The target was a bacterial UBC core domain-containing protein.

Target sequence: MYQSPRMLRLEEDYRSIQELIKKSKFITFEAFGNPPERYIVTYTCRGIKLDALSKKIIPTNFHQVEIYLPTTYPRVKPNLEWLTFIYHPNIGSNRHVCLGGWAPSETLDRLCVRLGEMIQYKNYDEFDSLNVSAATWALQNKDKLPIDTRQLEENKVDMGNPYEVKFS

Starting nanobody, numbered sequentially along the chain: QGQLVESGGGLVQPGGSLRLSCADAGDISSNTVMAWYRQAPGKERELVARILGDRVLYYADFVKGRFTISRDNAKSTLYLQMNSLKPEDTAMYYCARWDLDDPDKEYWGQGTRVTVSA

Predicted starting complex, target first:
Amino acid sequence: MYQSPRMLRLEEDYRSIQELIKKSKFITFEAFGNPPERYIVTYTCRGIKLDALSKKIIPTNFHQVEIYLPTTYPRVKPNLEWLTFIYHPNIGSNRHVCLGGWAPSETLDRLCVRLGEMIQYKNYDEFDSLNVSAATWALQNKDKLPIDTRQLEENKVDMGNPYEVKFS
Amino acid sequence: QGQLVESGGGLVQPGGSLRLSCADAGDISSNTVMAWYRQAPGKERELVARILGDRVLYYADFVKGRFTISRDNAKSTLYLQMNSLKPEDTAMYYCARWDLDDPDKEYWGQGTRVTVSA
Repeated sequence: MYQSPRMLRLEEDYRSIQELIKKSKFITFEAFGNPPERYIVTYTCRGIKLDALSKKIIPTNFHQVEIYLPTTYPRVKPNLEWLTFIYHPNIGSNRHVCLGGWAPSETLDRLCVRLGEMIQYKNYDEFDSLNVSAATWALQNKDKLPIDTRQLEENKVDMGNPYEVKFS
Repeated sequence: QGQLVESGGGLVQPGGSLRLSCADAGDISSNTVMAWYRQAPGKERELVARILGDRVLYYADFVKGRFTISRDNAKSTLYLQMNSLKPEDTAMYYCARWDLDDPDKEYWGQGTRVTVSA
């Protein structure tokens, strides 16, 4: 059966994110469509949010983003909607996400890692900000960033090789 | 001490059900991630389901609708209810856990065998 370039890319993206979760304790997803074109990606890495009641910047370990691959994808970038509260220069209160650069060569798994690195403050741009207060905070706190230094891709969840002694 | 002990595996016919349990001697909190993995002979280990506190994070496509991950905080026990079992579900099933704040400290059980055959 003939598959369009879009269909082939959607299948490639689905395979890529499936491989990603084998390498990450921090990233999972739910996919919609066949092949999928909409994803809810969940991160359990360390980030920060502004608490609405206390107005304090506090840690948060649960994050979700919706990724929609529109009909013109991959000629155009994915549509992103941030679903949880986060305090980050490039993620606005209107749930909009500024990716900076994106190119068609960036597959879904690479995008998902880059979004997770935004949560960790490994990836941010205080000069092209959607959240000015977070950008100001980041400039004043550069010596404390990133807030999560752990690698989102730790090869595989370490269950031990069946042929090796496990240490824990 | 954080030791994990799986139970509930066994031999079952196609279409049957099993409930796997994973007893955890350590404290389970809202920051505790727990998961079921499986490994069939000759295949790579694969994630079956993952839960954070009471919130289910993931079910693999191959188990969606048939398996349910849950936990009982009072008993410090993770469950996998497995219904409508198929021969391709035959594998060693492993329980795993880690804390969100210290995920390099992983705890794994020794596994429980599930065999689905006529």

All structures and outcomes below were computed, and none was confirmed by experiment.

The first step, R50W, replaced a CDR2 arginine that hydrogen-bonded to the backbone of target Ser24 and Lys25 and lay against Lys25 and Thr28. In predicted binding, the variant was severely impaired relative to the starting design, which remained the current lead. No reliable binding pose emerged. Tryptophan probably could not reproduce the reach and multiple hydrogen-bond donors of arginine.

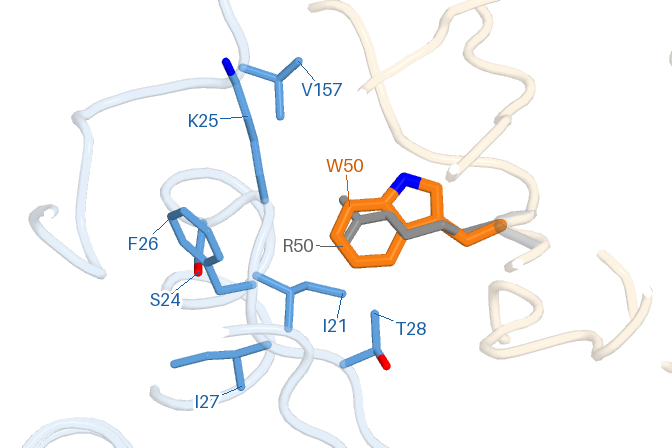
R50W overlaid on the earlier pose near target Ser24, Lys25 and Thr28, with the old side chain gray, the new one orange and target residues blue. In every panel, a dashed line is a polar contact in that particular model; the description keeps to bonds found in a majority of the models.

L57K changed a CDR2 leucine that only grazed target Thr28, Thr42, Thr44 and Phe62. With this substitution, predicted binding went down sharply, and the nanobody could not be placed with confidence. A charge may have been costly beside these uncharged side chains, however light the original contact.

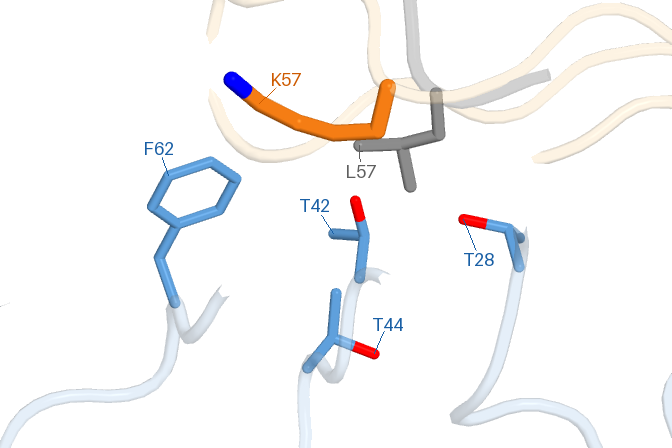
L57K beside target Thr28, Thr42, Thr44 and Phe62.

P103G removed a CDR3 proline that rested on target Phe26 and Arg150 and hydrogen-bonded through its backbone to Lys25. The prediction was a probable wash, and the substitution was not kept. Glycine preserved the backbone bond but lost the packing, while binder Gln39 and Asp101 gained hydrogen bonds to target Glu164 and Asn61, respectively. These gains may have offset the loss of the ring.

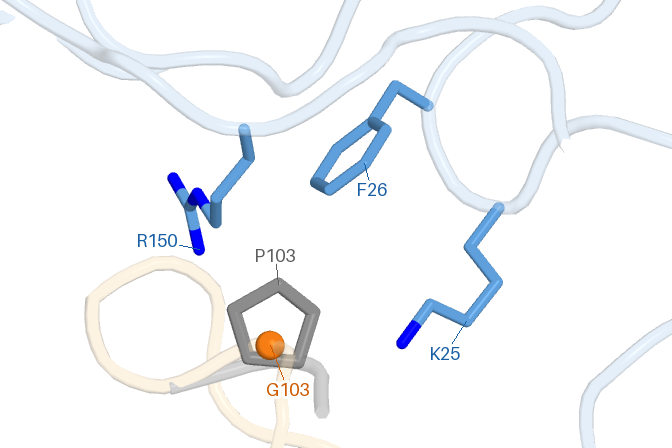
P103G with target Lys25, Phe26 and Arg150.

R50I returned to the binder arginine that held the backbone of target Ser24 and Lys25. Binding-wise, this variant was predicted to be impaired. Its pose was uncertain, but an isoleucine side chain cannot donate hydrogen bonds, which plausibly explained the decline.

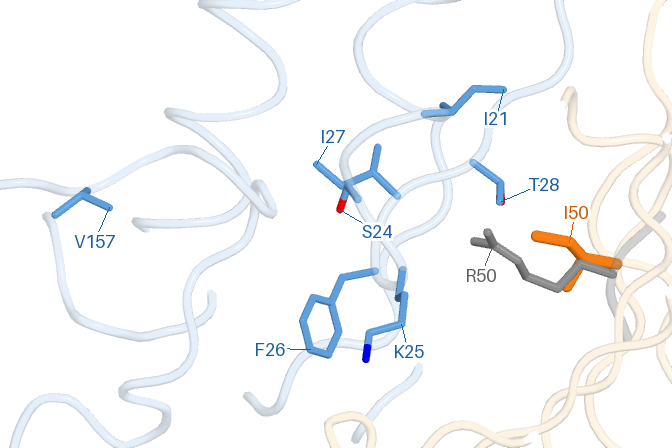
R50I near target Ser24, Lys25 and Thr28.

L57D put an acid in place of the binder leucine at the edge of target Thr28, Thr42, Thr44 and Phe62. When it was made, modelled binding went down, and no dependable pose was found. Since both charges had fared poorly here, the likelier problem was the loss of a nonpolar side chain, whatever the sign of its replacement.

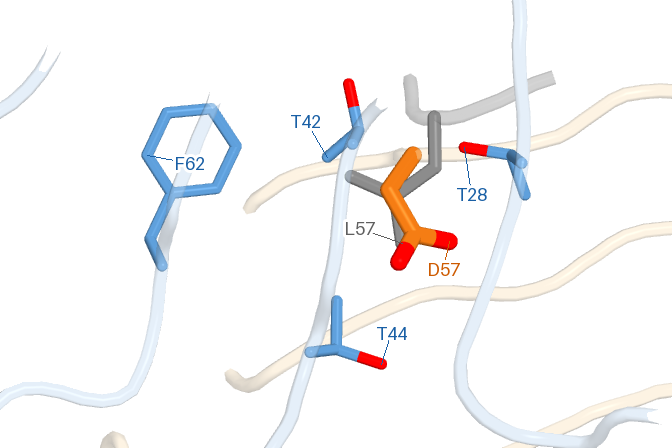
L57D beside target Thr28, Thr42, Thr44 and Phe62.

L100I altered the branching of a CDR3 leucine that sat against target Thr44 and Asn61. The computed verdict was a probable wash, so the current lead stood. Isoleucine touched the same residues in a shifted pose. The backbone of binder Asp101 gained a hydrogen bond to target Arg150, while binder Arg50 lost its bond to target Lys25 and binder Arg45 left target Met159. A similar hydrophobic side chain seemed acceptable without offering any advantage.

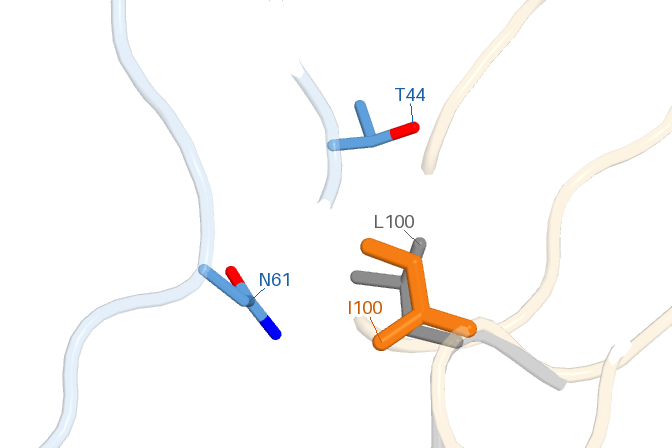
L100I with target Thr44 and Asn61.

W98I exchanged the CDR3 tryptophan that lay against target Lys25 for a smaller residue. Predicted binding was impaired, and the complex had no well-defined arrangement. A broad aromatic face can cover the hydrocarbon stem of a lysine, and isoleucine probably offered too little surface to do so.

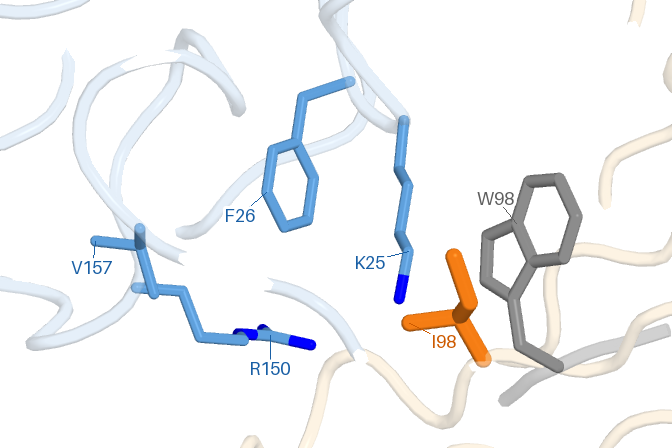
W98I near target Lys25, Phe26, Arg150 and Val157.

R50Y/Y58T changed two CDR2 residues together: the arginine bonded to the backbone of target Ser24 and Lys25, and a tyrosine resting on target Ile21 and Thr28. With this pair, expected binding fell steeply, leaving no trustworthy pose. Lost hydrogen bonds and lost aromatic packing may both have mattered, but the step could not separate them.

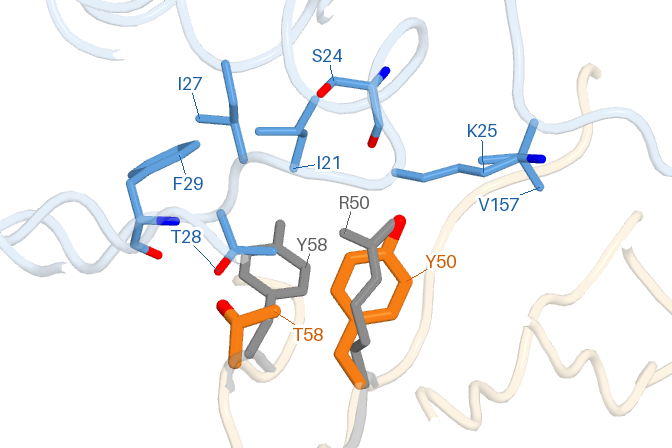
R50Y/Y58T overlaid on the earlier pose near target Ile21, Ser24, Lys25 and Thr28.

E106R reversed the charge of a CDR3 glutamate that formed a salt bridge with target Lys25. The glutamate also hydrogen-bonded to the backbone of target Asp158, close to that residue's own negative charge. The prediction was a probable impairment, and a large one. No pose could be relied on, but arginine presumably turned the attraction to target Lys25 into repulsion.

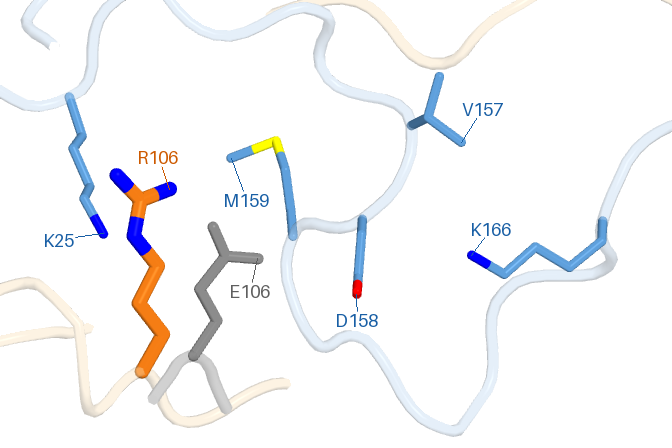
E106R with target Lys25, Asp158 and Met159.

L100Q introduced an amide where the binder's leucine met target Thr44 and Asn61. In modelled binding, the variant was badly impaired, and its placement was unresolved. Given that isoleucine had been tolerated, this position appeared to need nonpolar packing, even though its partners were polar residues.

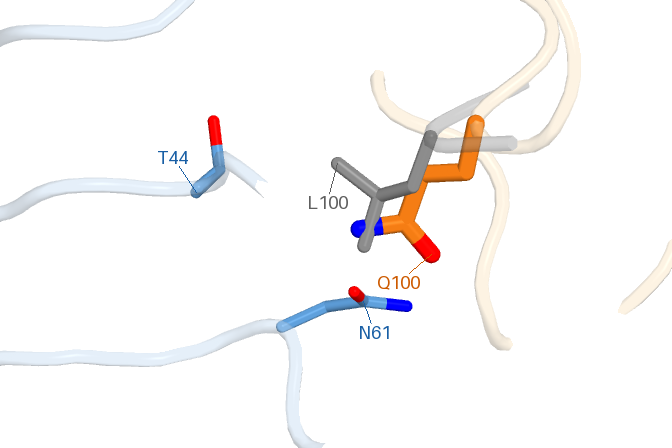
L100Q overlaid on the earlier pose beside target Thr44 and Asn61.

V33T swapped a methyl group for a hydroxyl on a CDR1 valine that had no consistent contact with the target. With this change, predicted binding went up, and the variant became the current lead. Thr33 itself only brushed target Thr44, but the pose shifted. Binder Leu52 met target Thr44, binder Trp98 hydrogen-bonded to the backbone of target Lys25, and the backbone of binder Asp99 bonded to target Arg150. Binder Glu106 also no longer sat near the like charge of target Asp158. The benefit therefore seemed indirect, arising from a better seating of the neighboring loops.

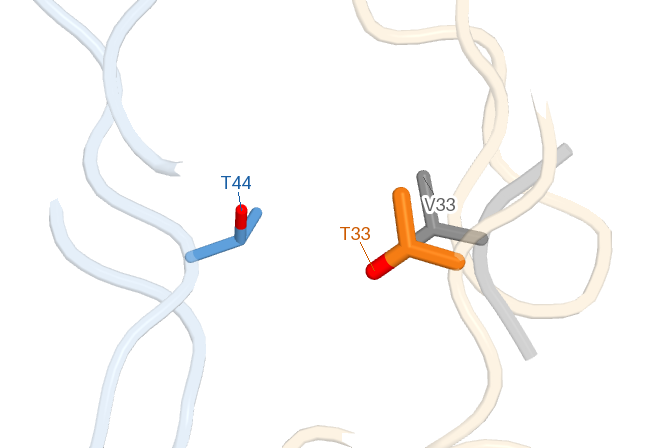
V33T beside target Thr44.

S29T/E106D, made on top of V33T, changed a CDR1 serine with no lasting target contact and shortened the glutamate paired with target Lys25. The computed result was a probable improvement, and both substitutions were carried forward. Binder Asp106 formed salt bridges with both Lys25 and Arg150 of the target, while binder Thr29 still made no stable contact. Elsewhere, binder Glu44 gained a salt bridge to target Lys22, and binder Trp98 lost its recent hydrogen bond. The shorter acid may have fitted better between two positive groups, although neither substitution was tested alone.

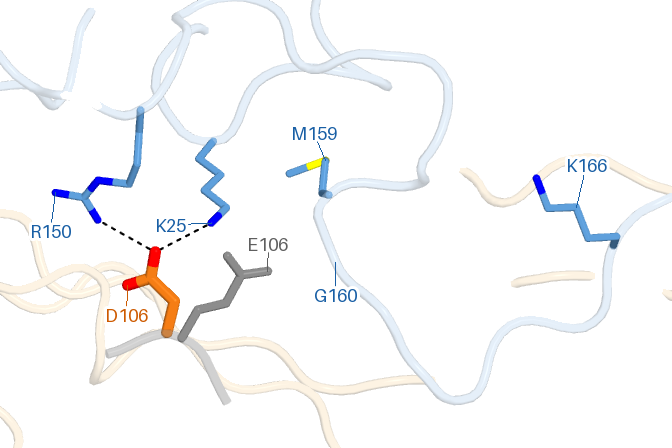
E106D with target Lys25, Arg150 and Met159.

Y58D replaced the CDR2 tyrosine that covered target Ile21 and Thr28. Binding-wise, the variant was predicted to be impaired against the current lead. Aspartate still touched target Thr28 and added a hydrogen bond to it, but no longer reached Ile21. The salt bridge from binder Glu44 to target Lys22 also disappeared. The new polar bond apparently did not repay the loss of a ring against a hydrophobic helix residue.

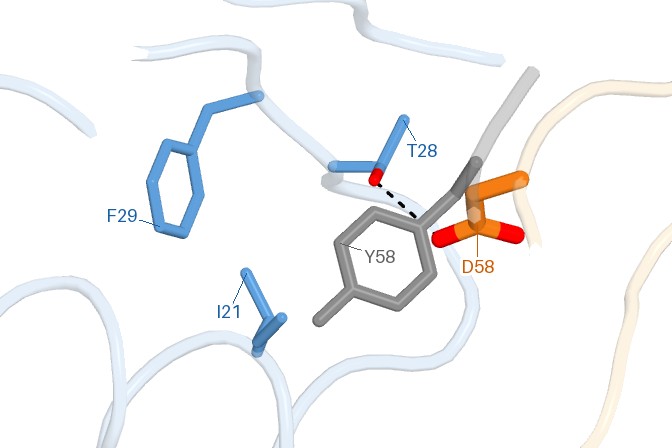
Y58D near target Ile21, Thr28 and Phe29.

D99G removed the side chain of a CDR3 aspartate whose backbone hydrogen-bonded to target Arg150. Once it was made, expected binding rose, and the substitution joined the current lead. Glycine kept the backbone bond. Binder Thr33 settled against target Thr44, binder Tyr58 reached target Phe29, and binder Asp61 bonded to target Gln18, although CDR1 hydrogen bonds to target Asn61 and the salt bridge to target Lys22 were lost. The acid seemed dispensable, and glycine's backbone freedom may have let the loop fit more comfortably.

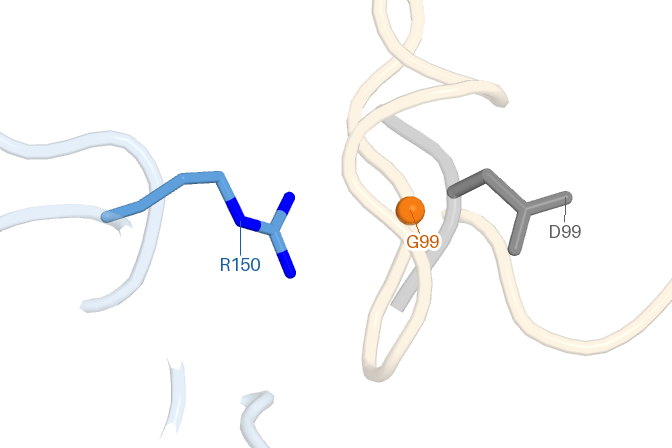
D99G beside target Arg150.

N31R/L57I altered two lightly engaged binder residues: a CDR1 asparagine that brushed target Asn61, and the leucine skirting target Thr28, Phe29, Thr42, Thr44 and Phe62. The prediction was a probable impairment of large size, with no credible pose. Arginine's bulk and charge or isoleucine's branching near the backbone could have disturbed the fit, but neither could be blamed individually.

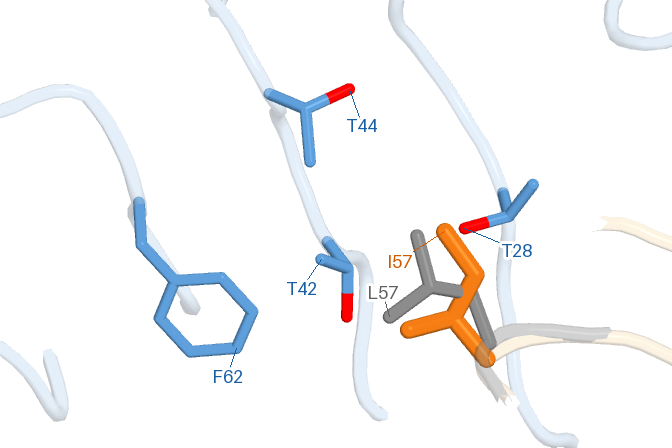
L57I, with the variant overlaid on the earlier pose, near target Thr28, Thr42, Thr44 and Phe62.

T33V restored the original valine in place of the CDR1 threonine, which by then rested on target Thr44. In predicted binding, the variant was greatly impaired, so threonine stayed. Valine still touched target Thr44, and binder Arg50 gained a bond to the backbone of target Ile27, but binder Tyr58 and Asp101 lost contact with target Phe29 and Arg46, respectively. These modest changes did not explain so large a drop, though the reversal supported the earlier preference for threonine.

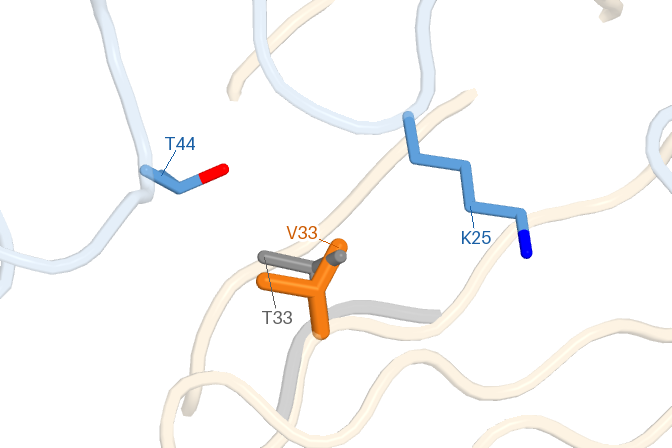
T33V with target Lys25 and Thr44.

R50D placed an acid where the binder's arginine bonded to the backbone of target Ser24 and Lys25 and leaned on Thr28. With this substitution, computed binding went far down, and no convincing pose remained. Like the other replacements here, aspartate probably failed to supply the long, hydrogen-donating side chain suited to backbone carbonyls.

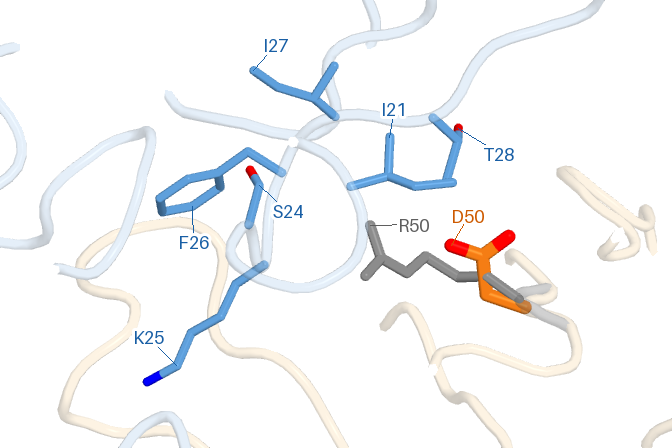
R50D overlaid on the earlier pose near target Ser24, Lys25 and Thr28.

The best design overall carried S29T/V33T/D99G/E106D. It was predicted to bind far better than the starting nanobody, with a confidently modelled interface.

Final sequence: QGQLVESGGGLVQPGGSLRLSCADAGDITSNTTMAWYRQAPGKERELVARILGDRVLYYADFVKGRFTISRDNAKSTLYLQMNSLKPEDTAMYYCARWGLDDPDKDYWGQGTRVTVSA

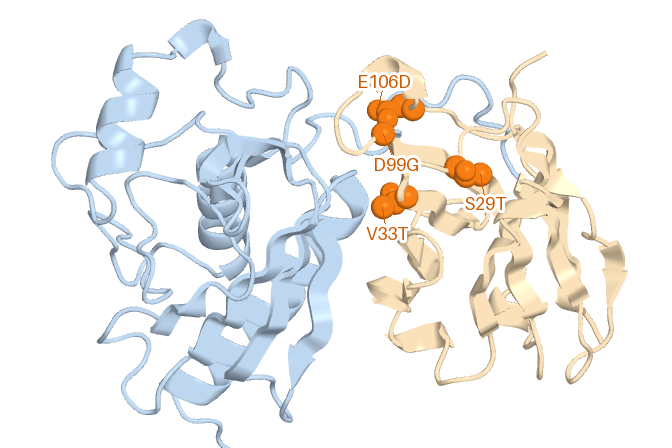
The whole final complex, with the target pale blue, the binder pale orange and side chains that differ from the start as orange spheres.

Taken together, the predictions favored a binder that gripped the target loop around Lys25 with complementary chemistry. On the binder, this meant arginine at 50 to bond to the loop's backbone, tryptophan at 98 to lie against the lysine, and an acid at 106 to pair with its charge. Aspartate at 106 also reached target Arg150, although its benefit was seen only alongside S29T.

Around that center, the predictions favored tyrosine at binder position 58 against target Ile21, Thr28 and Phe29, and leucine or isoleucine at 100 against target Thr44 and Asn61. They also favored keeping binder Leu57, and preferred threonine at 33 and glycine at 99, both of which seemed to work through the fit of the loops. Framework residues extended the final interface, including binder Trp108 against target Met159, Asn161 and Pro162, but their importance was not tested.

The changes to avoid, on these predictions, were replacing binder Arg50, putting a charge at 57 or a positive charge at 106, trading the rings at 58 or 98 for smaller side chains, making 100 polar, and returning 33 to valine.